Target, phosphoglycerate mutase from Pseudomonas: MPIRLSFICHARTEAQRLGRFALDEPADPKGLLQAQEMAAALKKPVRILCAPETRTLQTAQALGEDIEIVPALEDYDVGDWRGLRLCDLQESIPQVLADWTSDPGSAPHGGESVEALCLRVGAWLDEFREEGHFAVVTHPFVIRAAIVHALAASTASFNLIDVEPLARVELRFNERWRLRV

Starting minibinder, 75 residues: GRLLRGEIRGMTLQELYKHFFQRFDRILELLDSGRADEISPELIEEFFAYAAALRSDPVFSVFREHFRDLVRRIQ

Modelled complex:
Amino acid sequence: MPIRLSFICHARTEAQRLGRFALDEPADPKGLLQAQEMAAALKKPVRILCAPETRTLQTAQALGEDIEIVPALEDYDVGDWRGLRLCDLQESIPQVLADWTSDPGSAPHGGESVEALCLRVGAWLDEFREEGHFAVVTHPFVIRAAIVHALAASTASFNLIDVEPLARVELRFNERWRLRV
Amino acid sequence: GRLLRGEIRGMTLQELYKHFFQRFDRILELLDSGRADEISPELIEEFFAYAAALRSDPVFSVFREHFRDLVRRIQ
Repeated sequence: MPIRLSFICHARTEAQRLGRFALDEPADPKGLLQAQEMAAALKKPVRILCAPETRTLQTAQALGEDIEIVPALEDYDVGDWRGLRLCDLQESIPQVLADWTSDPGSAPHGGESVEALCLRVGAWLDEFREEGHFAVVTHPFVIRAAIVHALAASTASFNLIDVEPLARVELRFNERWRLRV
Repeated sequence: GRLLRGEIRGMTLQELYKHFFQRFDRILELLDSGRADEISPELIEEFFAYAAALRSDPVFSVFREHFRDLVRRIQ
């Protein structure tokens, strides 16, 4: 059963511009224009699986019309750190922040650990059984988790993966998930 | 004057982040207010020097793509 998932990171947001953790916020209009240009370069309609947030839905709508919302693709839950700038956290709780990056099982913000995120995304990937080619519009942290899962990598690899706005990451399933670069 | 590298070598991580973010915010402010011509080569050089000093720190890598967005705007 051939499955092809083209993961697409949502268009740029104010959070990415300011170096803060995301809020429920829209994508930048210039970024959405870039998403429309990407869609125009694709020559055939694609089925879109989309994370539930505003920024991912706007990006998906710029790419096409055949959209299904998938709650399992929702952003990494950073709890009390939502909307906070990295600079403010590094100034106020530098050791807590350092401990968080070195321990994938920790959740000092009260949300999800990196391990929990990887388990959630990995479970969705392993349960997905629809043949065909899908675009999967989601978040940088979710795409990192998908890559970690597909490679059977250590969760320590999570912060080694940089995912830019509108980046495309292809996973193909044939008996197991494989990353296609 | 003093070599910037010598100054950086004596700094704690907290001091490095403070200096990095001061320059990040200054550049961002100038770009957002339409004052890109006030971004001096020295300010850019200092920004990259602090970024280089922080590049292997795991906390810095969490938002590496965000910092690269600012870099693209000043090139």

The site on the target combined a largely nonpolar patch (Leu86, Cys87, Leu97, Trp100 and Phe141) with polar neighbours such as Gln16, Gln90 and Asn159. Around them lay the basic Arg12, Arg17, Arg85 and Arg144 and the acidic Asp162 and Glu164. The binder faced this surface with its second and fourth helices.

All structures and binding effects described here were inferred by computation, not observed in experiments. Each candidate was made from, and compared with, the parent sequence, meaning the best design up to that point. Substitutions always refer to the binder.

## Candidate 1: Val59Tyr

Val59Tyr, in helix 4, gave a predicted gain and entered the parent sequence. Valine had touched only the target's Leu86 and Leu97. Tyrosine kept both, reached Gln90, Trp100 and Thr101, and hydrogen-bonded to the Leu86 backbone. A large ring with a polar tip probably suited this patch by covering more surface while satisfying a backbone group.

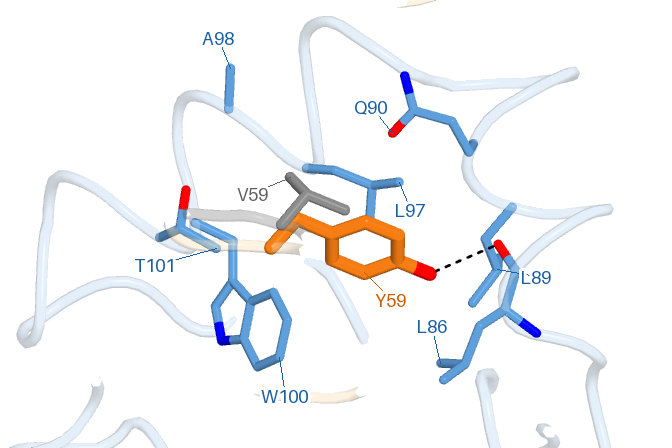
Val59Tyr near target Leu86, Gln90, Leu97 and Trp100, with the old side chain gray, the new one orange and target residues blue. The close-ups each come from a single predicted structure, whose polar contacts are dashed; the description keeps to bonds found in a majority of the models.

## Candidate 2: Asp25Tyr

With Asp25Tyr in helix 2, predicted binding was far weaker, and the parent sequence stayed. Aspartate had formed a salt bridge with the target's Arg85, whereas the variant could not be placed reliably on the target. Losing the charge, adding bulk, or both may have been responsible.

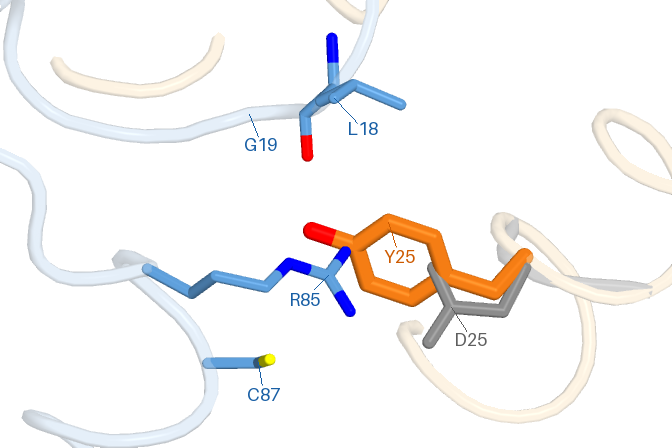
Asp25Tyr overlaid on the parent's pose, near target Arg85 and Cys87.

## Candidate 3: Arg64Asn

Arg64Asn, in helix 4, was inferior by the score and was dropped. Arginine had lain against the target's Asp162 and formed a salt bridge with it. Asparagine still touched that residue and made a hydrogen bond, but a neutral amide was probably a poorer partner for the carboxylate.

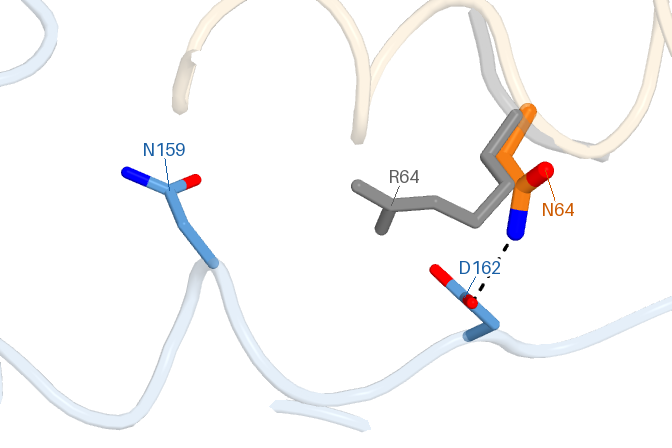
Arg64Asn with target Asn159 and Asp162.

## Candidate 4: His66Gln and Asp69Glu

Together, His66Gln and Asp69Glu in helix 4 produced a predicted loss, so neither was kept. Histidine had contacted the target's Gln16 and Gly19, while glutamine reached only Gln16. Glutamate preserved the salt bridge to target Arg12 and added packing against it. The lost Gly19 contact was a possible cause, but the two effects could not be separated.

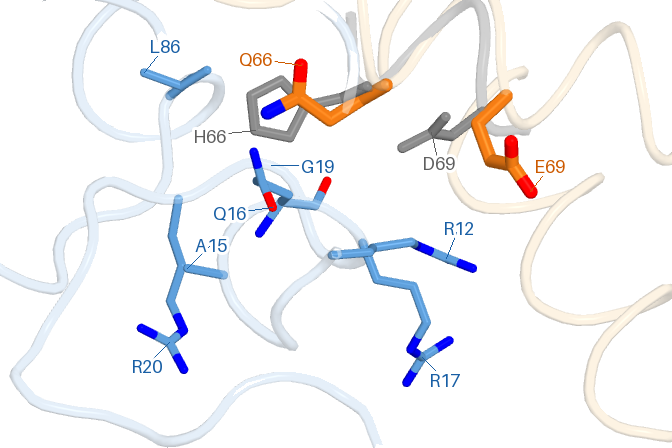
His66Gln and Asp69Glu near target Arg12, Gln16 and Gly19.

## Candidate 5: Asp32Asn

Asp32Asn, in helix 2, was predicted to be very harmful and was discarded. Aspartate had paired with the target's Arg17, and with asparagine no dependable binding pose emerged. Since the two side chains are nearly the same size, the negative charge was probably what mattered.

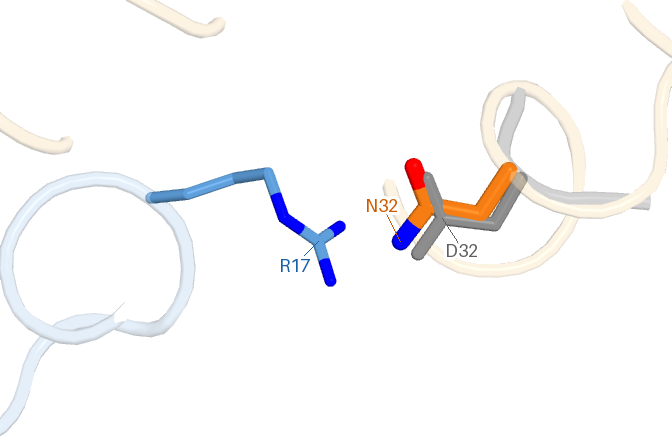
Asp32Asn overlaid on the parent's pose, beside target Arg17.

## Candidate 6: Phe21Ile

Phe21Ile, in helix 2, caused a large predicted loss and was not retained. The binder's phenylalanine had rested on target Leu86, Cys87 and Gln90, but the variant's position on the target was uncertain. Isoleucine is also hydrophobic, which suggested that the flat ring's shape mattered too.

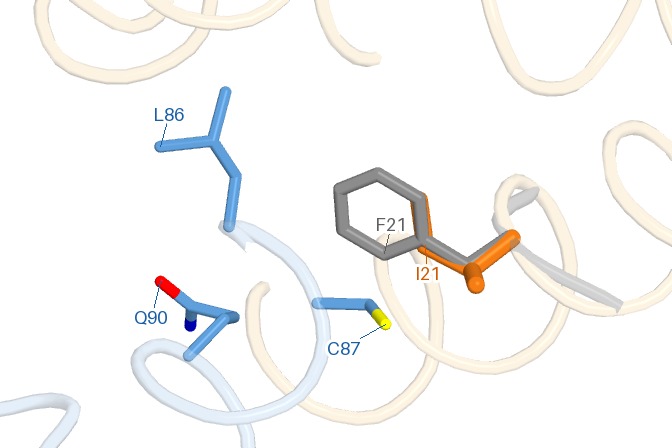
Phe21Ile overlaid on the parent's pose, near target Leu86, Cys87 and Gln90.

## Candidate 7: Tyr17Asn

Predicted binding was much weaker after Tyr17Asn in helix 2, leaving the parent sequence unchanged. Tyrosine had leaned on the target's Gln90, and the asparagine variant yielded no trustworthy pose. A small amide presumably could not replace the ring's broad surface.

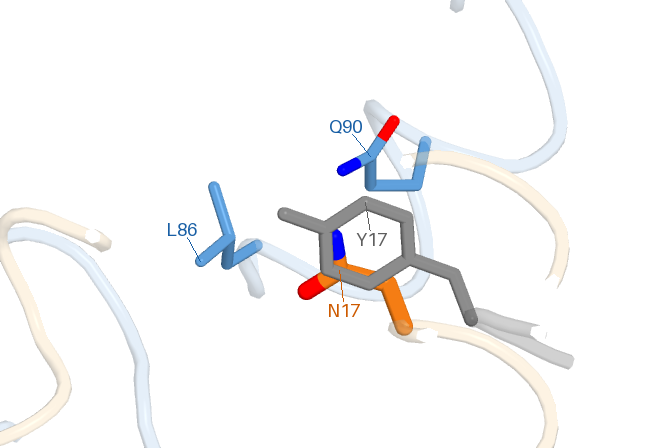
Tyr17Asn with target Leu86 and Gln90.

## Candidate 8: Val62Leu and Gln75Arg

The combination of Val62Leu and Gln75Arg was superior by the score, and both were carried forward. In helix 4, valine had touched the target's Phe21, Leu86, Trp100 and Phe141. Leucine kept Trp100, shifted toward Phe158 and Asn159, and made a backbone hydrogen bond to Arg144. The binder's Phe63 meanwhile picked up target Phe21 and Phe141.

Position 75, at the binder's C-terminus, had no lasting contact before or after. Repacking around the longer leucine was therefore the more obvious explanation, although neither substitution was tested alone.

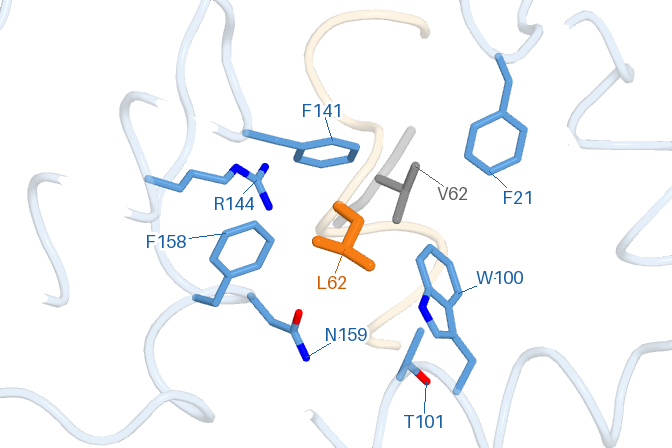
Val62Leu among target Phe21, Trp100, Phe141, Phe158 and Asn159.

## Candidate 9: His66Thr

His66Thr, in helix 4, was predicted to be helpful and joined the parent sequence. Histidine had by then touched the target's Gln16, Gly19 and Leu86 and hydrogen-bonded to the Arg20 backbone. Threonine kept Gln16 and Gly19 and bonded to the Gln16 backbone instead. Elsewhere, the binder's Phe21 gained contact with target Gln90, and its Tyr59 with Thr101, while contacts with target Leu18 disappeared. A compact hydroxyl side chain may have fitted this stretch of backbone better than histidine or the longer glutamine.

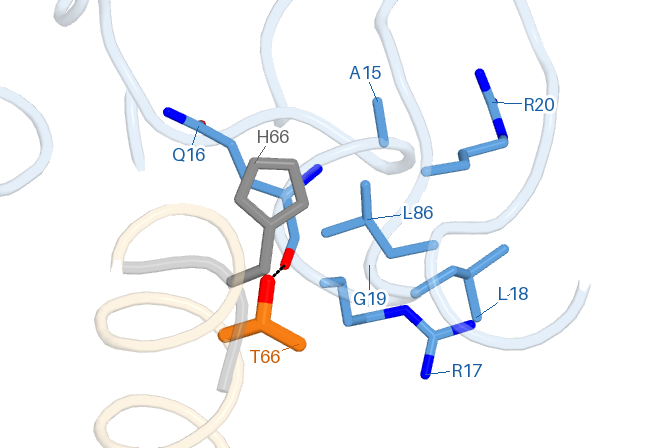
His66Thr beside target Gln16, Gly19, Arg20 and Leu86.

## Candidate 10: Phe63Leu and Asp69Glu

Phe63Leu with Asp69Glu, both in helix 4, scored about the same as the parent sequence, which remained in place. Leucine held on to the target's Leu86 but lost the ring's contact with Gly19. Glutamate reproduced aspartate's packing and salt bridge with target Arg12. Both substitutions conserved side-chain character, which may explain the tolerance, though opposing effects could have cancelled.

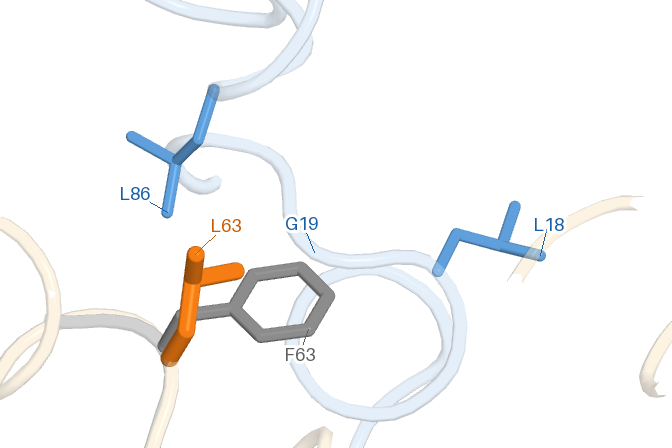
Phe63Leu near target Leu18, Gly19 and Leu86.

## Candidate 11: Tyr59Met and Glu65Gln

Tyr59Met and Glu65Gln, in helix 4, jointly weakened predicted binding and were set aside. Methionine retained the target's Gln90 and Leu97 but lost Leu86, Trp100, Thr101 and the backbone hydrogen bond. Glutamine still touched target Glu164 and Pro165, and removed a negative charge from beside Glu164. Any relief of repulsion was plausibly outweighed by losing tyrosine, but the pair did not establish this.

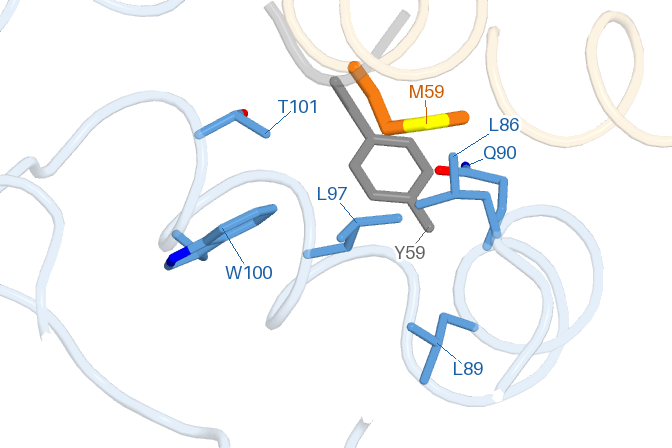
Tyr59Met near target Leu86, Gln90, Leu97 and Trp100.

## Candidate 12: Phe21Gly

Phe21Gly, in helix 2, was inferior by the score and went no further. The binder's ring had covered target Cys87 and Gln90, whereas glycine only grazed Cys87. The neighbouring binder Phe20 came into contact with Cys87, perhaps compensating in part. The contacts did not settle why glycine seemed less damaging than isoleucine had been in an earlier parent.

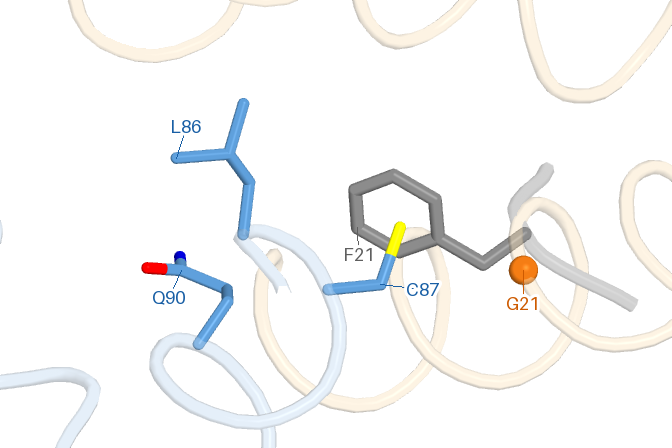
Phe21Gly with target Leu86, Cys87 and Gln90.

## Candidate 13: Asp37Glu

Asp37Glu was predicted to be harmless but brought no gain, and it was not adopted. Neither side chain at this loop position made steady contact with the target. Keeping the same charge away from the interface would be expected to change little.

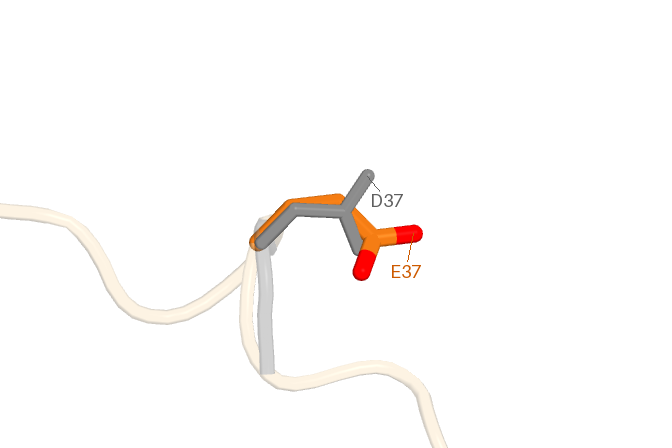
Asp37Glu, with no target residue close enough to be drawn.

## Candidate 14: Arg68Lys

Predicted binding was essentially unchanged by Arg68Lys in helix 4, so arginine stayed. It had formed a salt bridge with the target's Asp162, which lysine only brushed. That bridge apparently contributed little, perhaps because the binder's Arg64 already served the same aspartate.

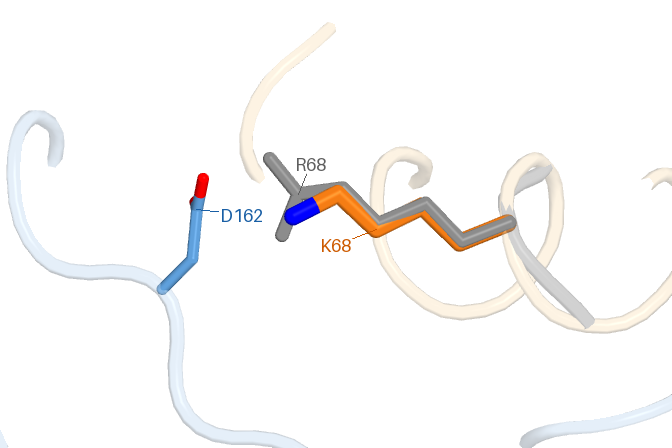
Arg68Lys beside target Asp162.

## Candidate 15: Arg68His

Arg68His also made no real difference to the score and was not kept. Histidine lost the salt bridge to target Asp162 and found no regular partner. The binder's Arg64 packed against Asp162 and its Arg72 paired with target Glu164, suggesting that nearby arginines could cover this acidic edge.

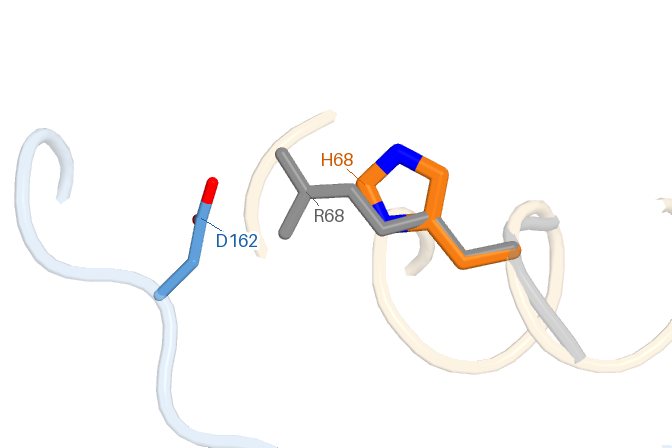
Arg68His near target Asp162.

## Candidate 16: Phe21Lys

A large predicted loss followed Phe21Lys, and the parent sequence stood. Lysine kept the ring's contact with target Cys87, lost Gln90, and formed salt bridges with Asp88 and Glu91. The binder's Tyr59 also lost Gln90. The new charge pairs, probably exposed to water, did not appear to make up for aromatic packing, which isoleucine and glycine had also failed to replace.

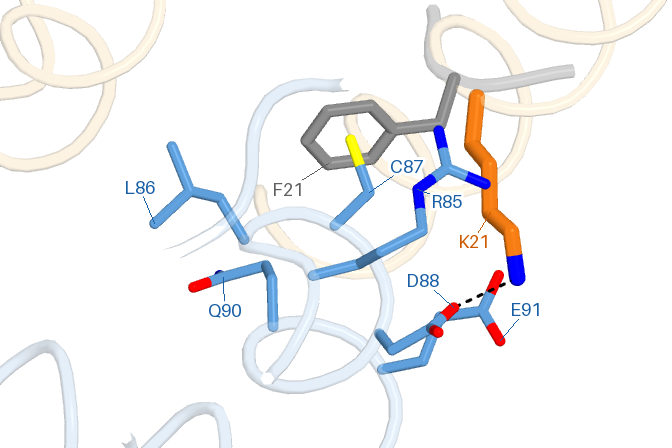
Phe21Lys near target Cys87, Asp88, Gln90 and Glu91.

## Candidate 17: Tyr17Ile

Tyr17Ile, in helix 2, was far inferior by the score and was rejected. Isoleucine still touched the target's Gln90, as tyrosine had. However, binder Phe21 lost Gln90, Pro58 lost target Thr101, and Tyr59 lost its packing on target Leu86. The ring at position 17 may thus have helped seat both helices.

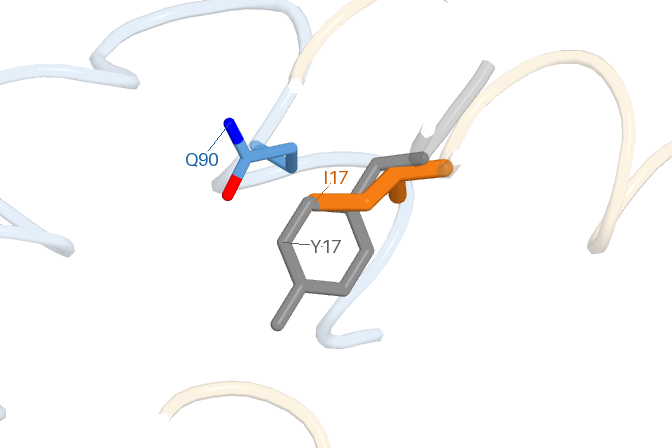
Tyr17Ile beside target Gln90.

## Candidate 18: Tyr17Val

Tyr17Val was predicted to be harmful and was not taken up. Valine kept the contact with target Gln90 and added Cys87. Despite some new contacts elsewhere, binder Phe21 again lost Gln90 and Pro58 lost Thr101, while Tyr59 lost target Trp100. This again pointed to a supporting role for the ring, though the contacts did not clearly explain why valine cost less than isoleucine.

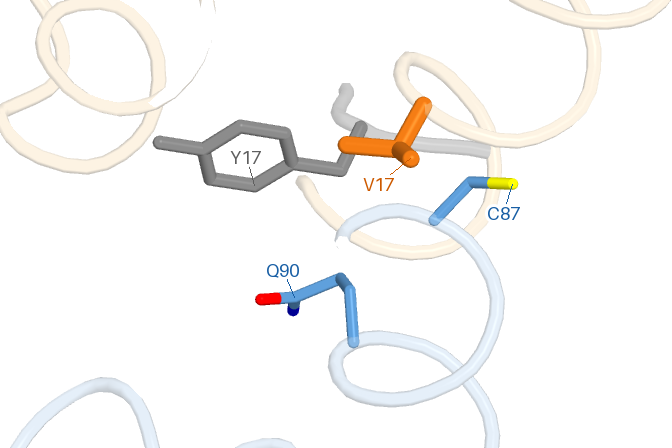
Tyr17Val with target Cys87 and Gln90.

## What the predictions favored

The best design was candidate 9, carrying Val59Tyr, Val62Leu, His66Thr and Gln75Arg. Its predicted binding was far stronger than that of the starting design, and its interface was modelled with confidence.

Final sequence: GRLLRGEIRGMTLQELYKHFFQRFDRILELLDSGRADEISPELIEEFFAYAAALRSDPYFSLFRETFRDLVRRIR

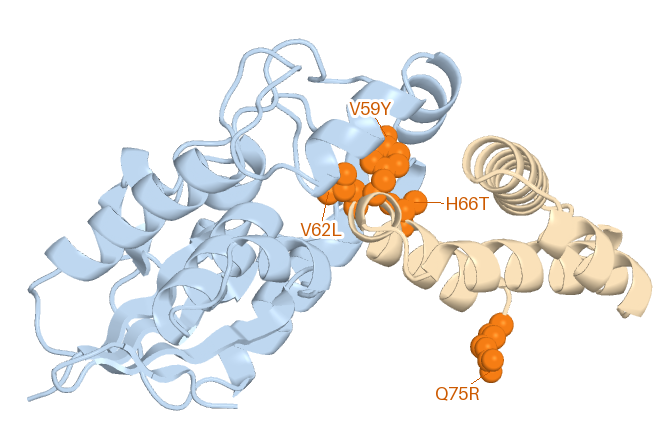
The final complex, with the target pale blue, the binder pale orange and side chains that differ from the start as orange spheres.

On helix 4, the predictions favored tyrosine at 59, spanning the target's Leu86, Leu97 and Trp100 and bonding to the Leu86 backbone. They also favored a compact threonine at 66 against target Gln16 and Gly19. Leucine at 62, on target Trp100 and Phe141, belonged to the best design but was tested only together with Arg75.

On helix 2, they favored aromatic rings at 17 and 21, over target Gln90 and Cys87. Around the rim, they favored complementary charges: binder Asp25 with target Arg85, Asp32 with Arg17, and Arg64 with Asp162. Binder positions 37 and 68 tolerated the substitutions tried, as did leucine at 63 combined with glutamate at 69, which kept an acid opposite target Arg12.

The changes to avoid, by these predictions, were removing the charge at 25, 32 or 64 and replacing the rings at 17 or 21 with aliphatic, small or charged residues, even where the replacement made new contacts.